Target, a DUF6984 domain-containing protein from Gammaproteobacteria: MRKLTPKEAEIINKLVTLAKLKIDTKNLLVRPLNDGGMGSLALGENYDKRMFGKQAAEFIFKDLDDTLISAALNLDLQGNLYELDLWKVDFSPTQVLQ

Starting binder, a 90-residue minibinder: DDEEAELVIFLFYKHAFHLHRVYAKGEITEEEFEELLEILFDIYEDKFEDAGLDFEDYIEAYGDPEEFYERLADDVDRVFLFRIRNFLNQ

Predicted structure:
């Protein structure tokens, strides 16, 4: 597991603000999910043993190639950060995260 | 291998779920949605075959293709990753 990159932090902090959550993400540990290069992240420890609860926020923006990316922040059943769900509408890997 | 097959199925549902969501939100037109859905099915028919799966069997299990799509959109709206994984592991 690792800390957020600057771009990942930008996306997540915007989602945290949209969700009206009071969470400090500076030391949040994450793991890339195997999602075909979209850039989705498992948030926090024990992701594989925790359960999806709900989507807390989302927004849509354009990748470097002008294709839409959907970004969603998901919480587990206990209301803790669970997942950054990134998806690009043409099924290609995201470029904005590199 | 079961792990590869599960990944292919998961990615298919992830793409189908999100494609429906952006269409429902008005971010793409009906024409764009239909075109992208056709492309998705073409890509994943090949990926299912490569993983040793029969794509038509998965579509047929939900009824006809239109019913499958509508059920997928309803089933994963709020619990996308967990419900899909639970379904595939049963």
């Amino acid at each position: 597991m690792r800390k957020l990159t600057p771009k990942e932090a930008e996306i997540i902090n915007k989602l945290v603000t949209l969700a009206k959550l009071k969470i400090d993400t500076k030391n949040l540990l994450v793991r890339p999910l195997n999602d075909g290069g979209m850039g989705s992240l498992a948030l926090g420890e024990n992701y594989d043993k925790r359960m999806f609860g709900k989507q807390a926020a989302e927004f849509i923006f354009k990748d470097l190639d002008d294709t839409l990316i959907s970004a969603a922040l998901n919480l587990d059943l206990q209301g803790n950060l669970y997942e950054l769900d990134l998806w690009k509408v043409d099924f290609s890997p995201t470029q904005v995260l590199q | 291998d079961d792990e590869e097959a599960e990944l292919v199925i998961f990615l298919f549902y992830k793409h189908a779920f999100h494609l429906h969501r952006v269409y429902a939100k008005g971010e793409i037109t009906e024409e764009e949605f239909e075109e992208l859905l056709e492309i998705l099915f073409d890509i994943y028919e090949d990926k299912f075959e490569d993983a040793g799966l029969d794509f038509e069997d998965y579509i047929e299990a939900y009824g006809d293709p239109e019913e499958f799509y509508e059920r997928l959109a309803d089933d994963v709206d709020r619990v996308f990753l967990f419900r899909i994984r639970n379904f595939l592991n049963q």

The target's site combines strand residues, including Glu58, Ile60, Asp85 and Trp87, with loop residues, including Asn34, Asp35, Ser40 and Phe91. The binder meets it mainly through helices 1 and 2. All structures and binding effects here come from computation, not measurement.

Every change is made in the binder, and each variant is compared with the baseline, the best design so far. A variant is carried forward only if it improves on that baseline.

Is Lys25Tyr + Leu40Lys a gain or a loss for binding?

Prediction: seemingly a large loss. In the baseline, Lys25 on helix 1 forms a salt bridge with target Glu58, and Leu40 on helix 2 packs against target Phe91. The variant cannot be placed confidently on the target. Losing the charge pair or putting a charge beside the aromatic ring could each be responsible.

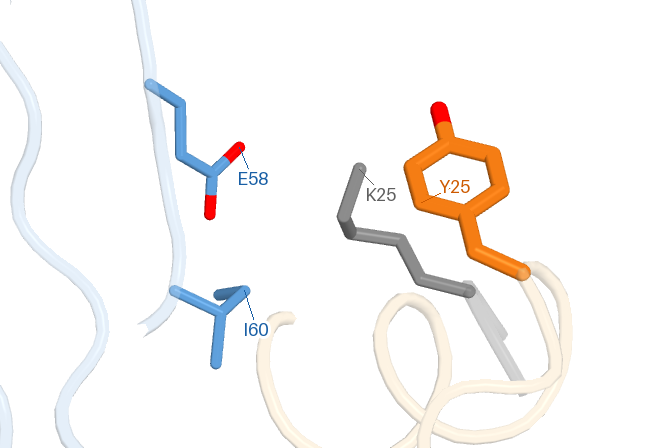
Lys25Tyr near target Glu58 and Ile60, with the old side chain gray, the new one orange and target residues blue. Here and below, any dashes link polar atoms that lie close in one sampled model; the text goes by what most predictions agree on, which may be fewer bonds.

Evaluate Leu40Glu: better binder, worse binder, or equivalent?

Prediction: a much worse binder. Leucine offers target Phe91 a nonpolar surface, whereas with glutamate no reliable binding arrangement emerges. A carboxylate probably pays too much for shedding water beside that ring.

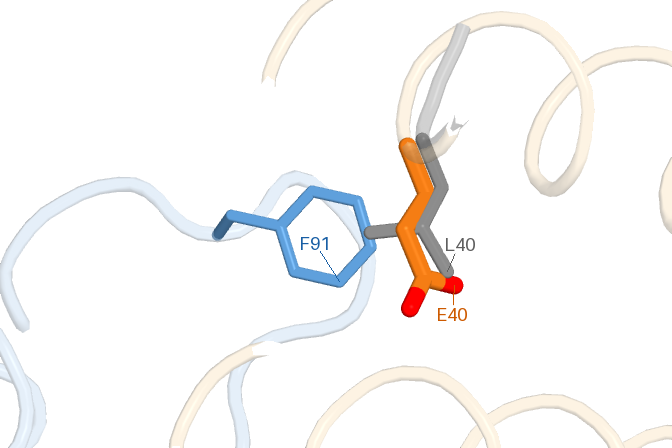
Leu40Glu beside target Phe91.

With His15Asn + Ile43Val, would the binder hold the target more firmly?

Prediction: no, less firmly. His15 on helix 1 hydrogen-bonds to target Trp87 and rests against Phe91, which the binder's Ile43 on helix 2 only grazes. Both replacements are smaller and might loosen the fit, but the variant's placement is uncertain and neither can be singled out.

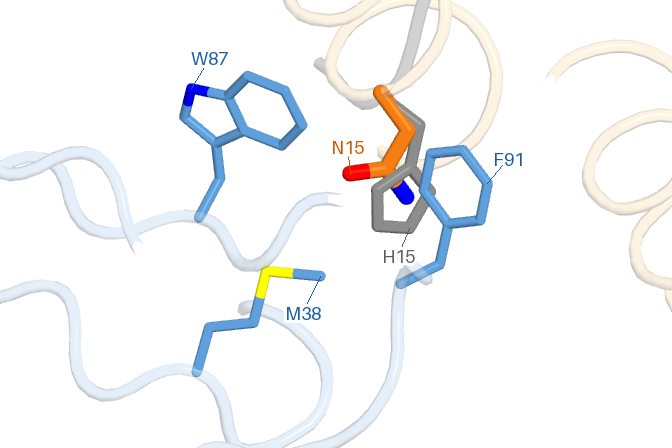
His15Asn with target Met38, Trp87 and Phe91.

Would Leu7Ile + Leu36Ile strengthen the binder's grip?

Prediction: no, it weakens the grip greatly. Leu7 on helix 1 lies against target Asn34, and Leu36 on helix 2 against target Phe91. The new contacts cannot be established. Isoleucine is equally nonpolar but branches nearer the backbone, so shape may matter at one or both positions.

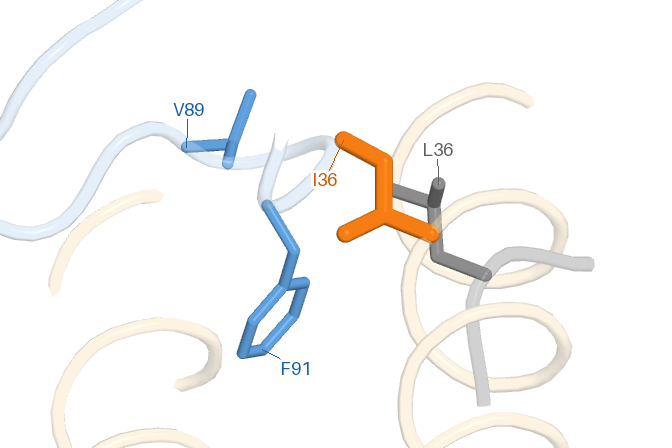
Leu36Ile near target Val89 and Phe91.

In your view, is Leu19Lys a gain or a loss?

Prediction: seemingly a heavy loss. Leu19 on helix 1 packs against target Trp87, and the lysine variant finds no convincing pose. The likely cost is a charged group in a spot suited to hydrocarbon.

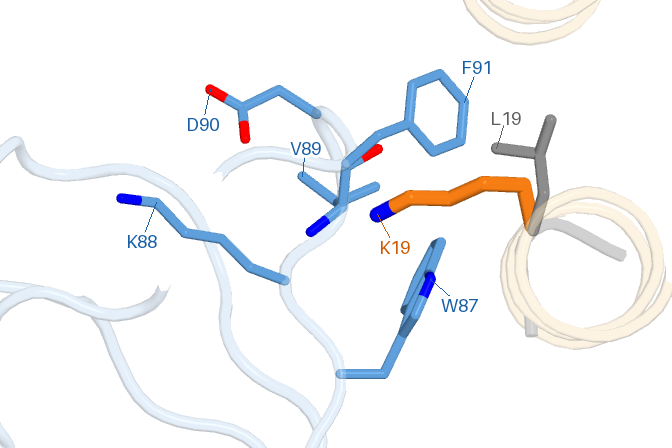
Leu19Lys laid onto the earlier design's pose, with target Trp87, Val89 and Phe91.

Does Leu40Pro make a better, worse or equivalent binder?

Prediction: a far worse binder. Leucine's contact with target Phe91 is again at stake, and the modelled complex is unreliable. Proline has a shorter reach and lacks a backbone amide hydrogen, so it may also distort helix 2.

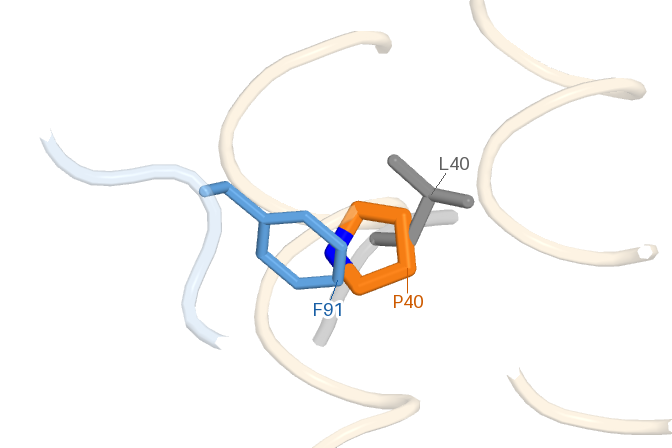
Leu40Pro laid onto the earlier design's pose, beside target Phe91.

Had Lys14Glu been introduced, would the binder hold on more firmly?

Prediction: no, far less firmly. From helix 1, Lys14 forms salt bridges with target Asp35 and Asp85 and hydrogen-bonds to target Ser40 and the Leu86 backbone. The variant has no dependable placement, plausibly because glutamate is repelled by the two aspartates.

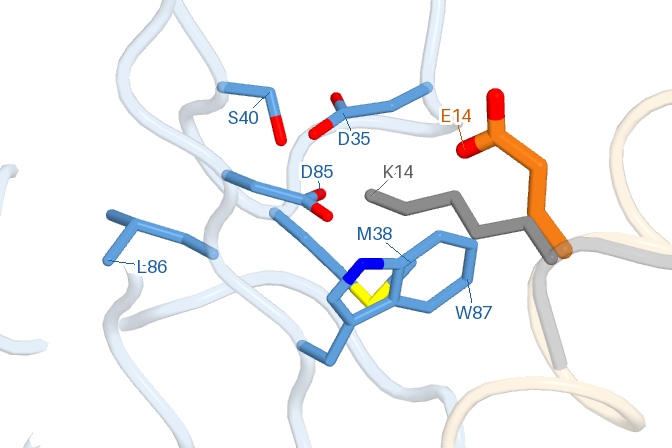
Lys14Glu among target Asp35, Ser40, Asp85 and Leu86.

Would Leu11Asn tighten the grip on the target?

Prediction: no, it loosens it sharply. Leu11 on helix 1 leans on target Asp35, while the asparagine variant's position is unresolved. Although the partner is charged, this contact seems to depend on packing, which a more polar side chain may not supply.

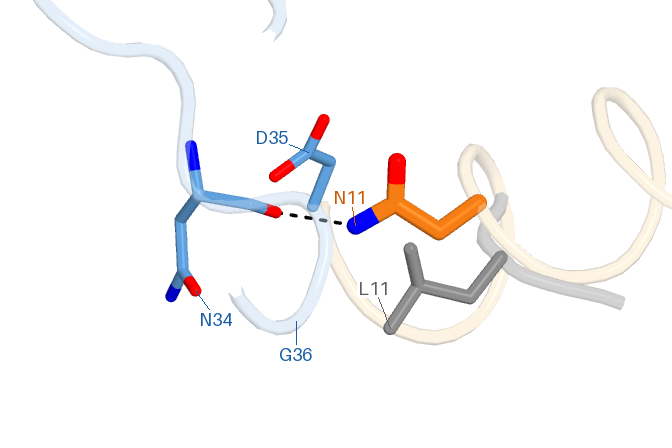
Leu11Asn near target Asn34, Asp35 and Gly36.

Would you call Val22Phe a gain or a loss?

Prediction: seemingly a large gain. Val22 on helix 1 touches only target Trp87. Phenylalanine keeps that contact and also reaches target Ile60, Leu68, Ser70 and Val89. Its ring apparently fills a mostly hydrophobic patch that valine is too small to cover. This variant becomes the baseline.

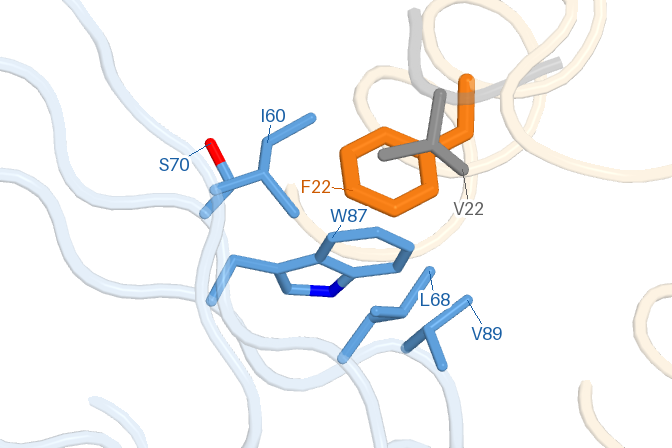
Val22Phe with target Ile60, Leu68, Ser70, Trp87 and Val89.

Evaluate His15Val + Leu19Met: better, worse, or equivalent?

Prediction: much worse. In the current baseline, His15 hydrogen-bonds to target Trp87 and touches Phe91, while Leu19 packs against both rings. The variant gives no trustworthy arrangement. Valine's side chain cannot hydrogen-bond, and flexible methionine may fit less snugly than leucine; either could contribute.

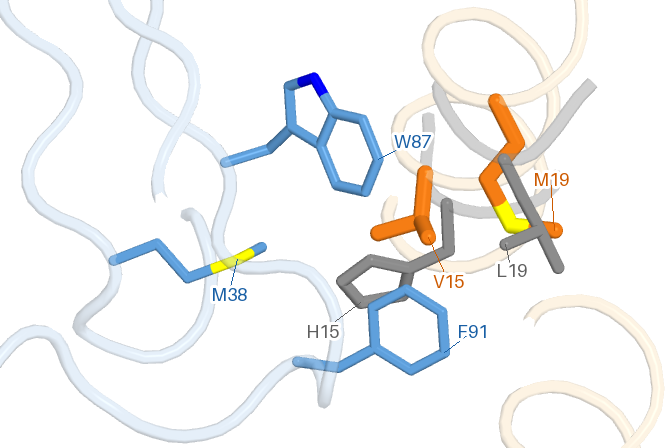
His15Val + Leu19Met near target Met38, Trp87 and Phe91.

Given Ile43Tyr + Phe82Glu, would the binder hold more firmly?

Prediction: no, much less firmly. Tyr43 packs against target Phe91, which isoleucine only brushes, but Glu82 on helix 5 loses phenylalanine's contact with target Met51. The binder also shifts: its Leu11 leaves target Asp35 and Gly36, and its Lys14 loses the Asp35 salt bridge.

New packing by the binder's Lys14, His15 and Arg21, against target Asp85, Trp87 and Glu58 respectively, apparently does not compensate. Either the bulky tyrosine or the new charge could drive the shift.

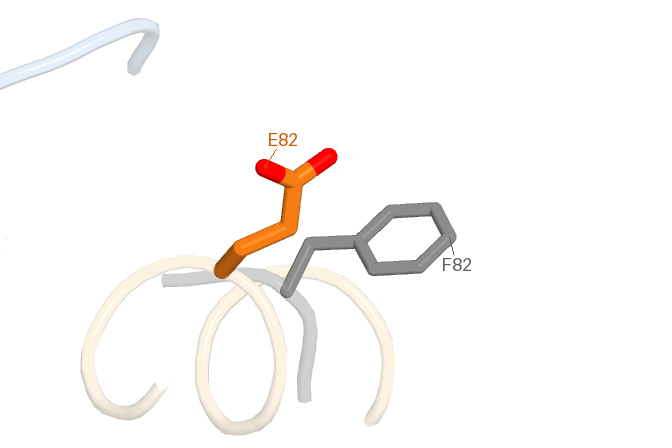
Phe82Glu, with the old binder laid onto the new pose and no target residue close enough to draw.

Would Gln90Asn strengthen binding?

Prediction: no, binding stays roughly where it is. Neither amide makes a lasting target contact from the binder's tail, so shortening the side chain presumably matters little.

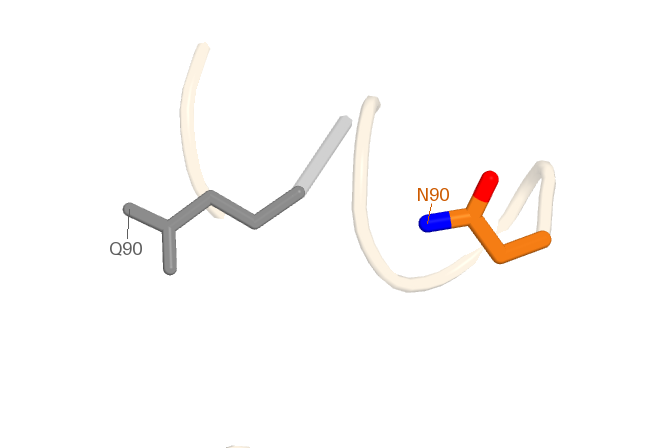
Gln90Asn, with the old binder laid onto the new pose and no target residue within drawing range.

Is Leu19Lys + Ile43Val a gain or a loss?

Prediction: seemingly a severe loss. The baseline's Leu19 contacts target Trp87 and Phe91, and its Ile43 skims Phe91; the variant's placement is doubtful. Leu19Lys alone was very damaging on the earlier baseline, making it the likelier cause, though valine may add to it.

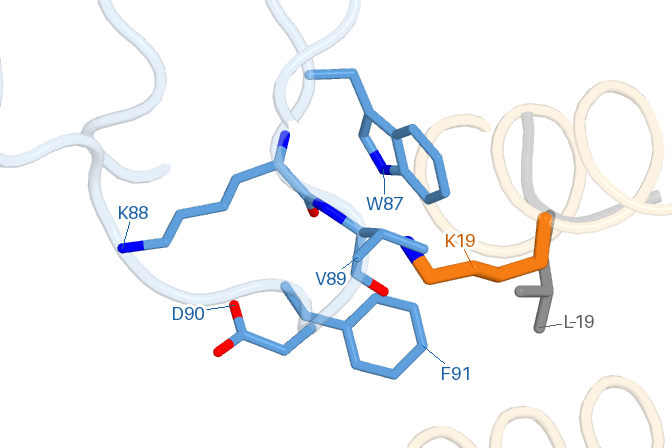
Leu19Lys laid onto the earlier design's pose, near target Trp87, Val89 and Phe91.

Evaluate Lys14His + Ile43Met: better binder, worse binder, or equivalent?

Prediction: about equivalent. His14 keeps lysine's packing against target Trp87 but gives up both salt bridges and both hydrogen bonds. Met43 makes fuller contact with target Phe91 than isoleucine does. The effects may cancel, or lysine's polar contacts may be worth less than they appear. Either way, a positive charge at binder position 14 does not look indispensable.

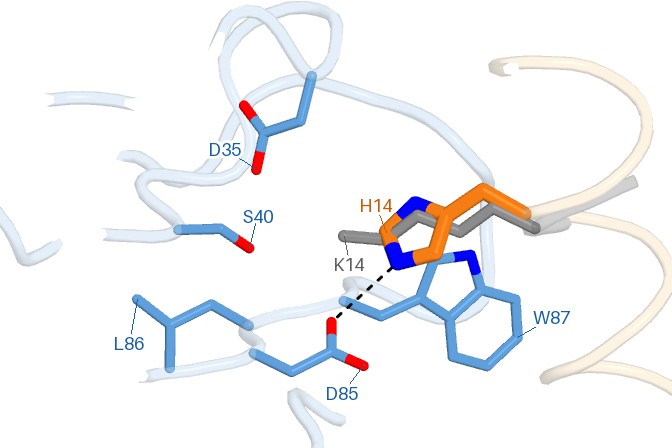
Lys14His among target Asp35, Ser40, Asp85, Leu86 and Trp87.

Had Arg83Tyr been introduced, would the hold be firmer?

Prediction: no, about as firm as before. The binder's Arg83 on helix 5 forms a salt bridge with the target's Glu83, whereas tyrosine finds no consistent partner. That bridge seems to add little, perhaps because water competes for both charges.

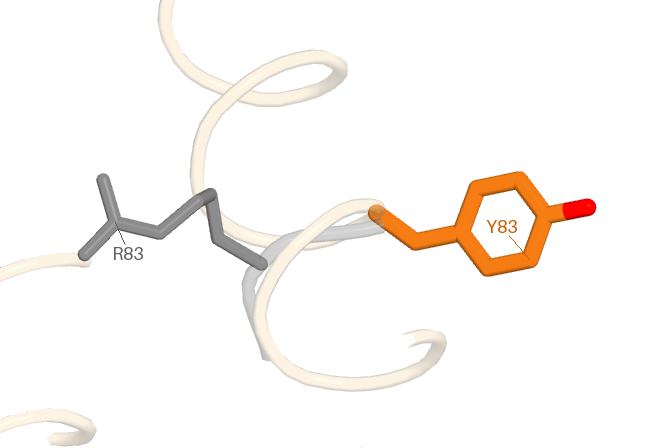
Arg83Tyr, with the old binder laid onto the new pose and no target residue near enough to show.

Would Lys14Arg + His15Asn strengthen the grip?

Prediction: yes, it strengthens binding. Arg14 loses the salt bridge to target Asp35 but keeps the one to Asp85, the hydrogen bonds to Ser40 and the Leu86 backbone, and the packing on Trp87. Asn15, like histidine, hydrogen-bonds to target Trp87 and touches Phe91.

The contacts alone do not explain the gain, though arginine's broad, flat tip might suit its partners better. Neither change is tested alone, and His15Asn also appears in an earlier variant predicted to be weaker, so the credit belongs to the pair. Both enter the baseline.

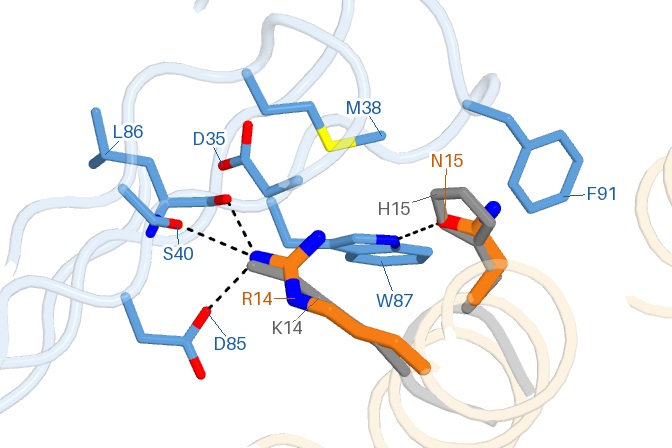
Lys14Arg + His15Asn with target Asp35, Ser40, Asp85, Leu86, Trp87 and Phe91.

Do you expect Val79Ala + Asn86His to be a gain or a loss?

Prediction: seemingly neither, a wash. Both changes lie on helix 5. Neither valine nor alanine at position 79 steadily touches the target here. His86 gains packing against target Phe52 that asparagine lacks, but this peripheral contact brings the pair no evident benefit.

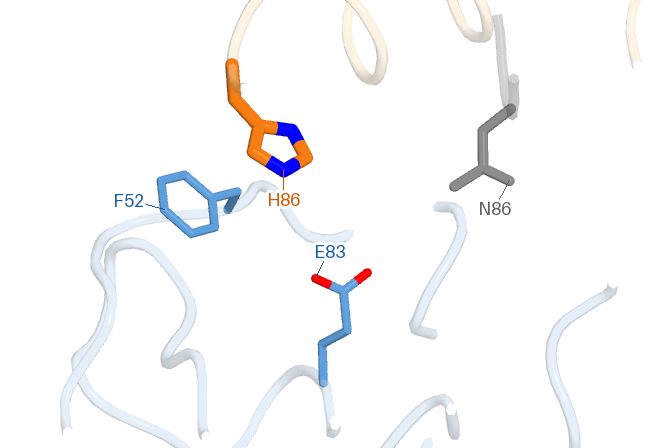
Asn86His near target Phe52 and Glu83, with the old binder laid onto the new pose.

The best design overall carries Lys14Arg + His15Asn + Val22Phe. It has a confidently modelled interface and is predicted to bind far better than the starting binder.

Final binder: DDEEAELVIFLFYRNAFHLHRFYAKGEITEEEFEELLEILFDIYEDKFEDAGLDFEDYIEAYGDPEEFYERLADDVDRVFLFRIRNFLNQ

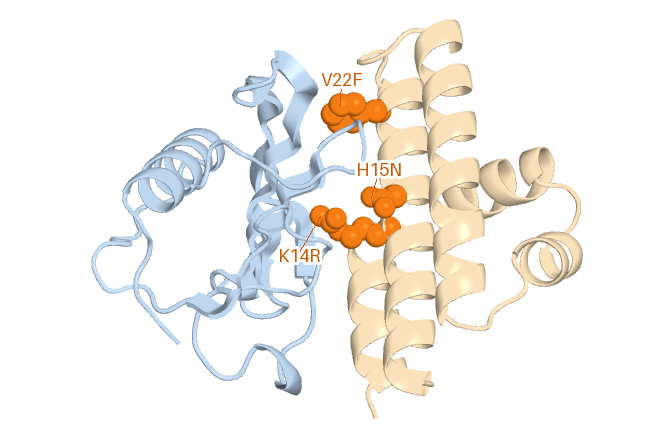
The whole final complex, with the target pale blue, the binder pale orange and side chains that differ from the start as orange spheres.

The predictions favor a binder that surrounds target Trp87 and Phe91 with well-fitted, largely nonpolar side chains. That means phenylalanine at binder position 22, reaching toward target Ile60, Leu68 and Val89, leucine at 19 against both rings, and Leu36, Ile39 and Leu40 around Phe91. The binder's Leu7 and Leu11 cover the target's Asn34 and Asp35.

On the polar side, they favor Arg14 together with Asn15, the first engaging target Ser40, Asp85 and the Leu86 backbone and the second hydrogen-bonding to Trp87. The binder's His18 also hydrogen-bonds to target Asp85, and its Arg21 and Lys25 pair with target Glu58, although their individual value is untested.

The predictions argue against glutamate at binder position 14, asparagine at 11, lysine at 19, and a charge or proline at 40. Even conservative swaps among the packing leucines deserve caution. The changes tried on helix 5 and the tail bring no predicted gain, so the fit of helices 1 and 2 appears to matter most.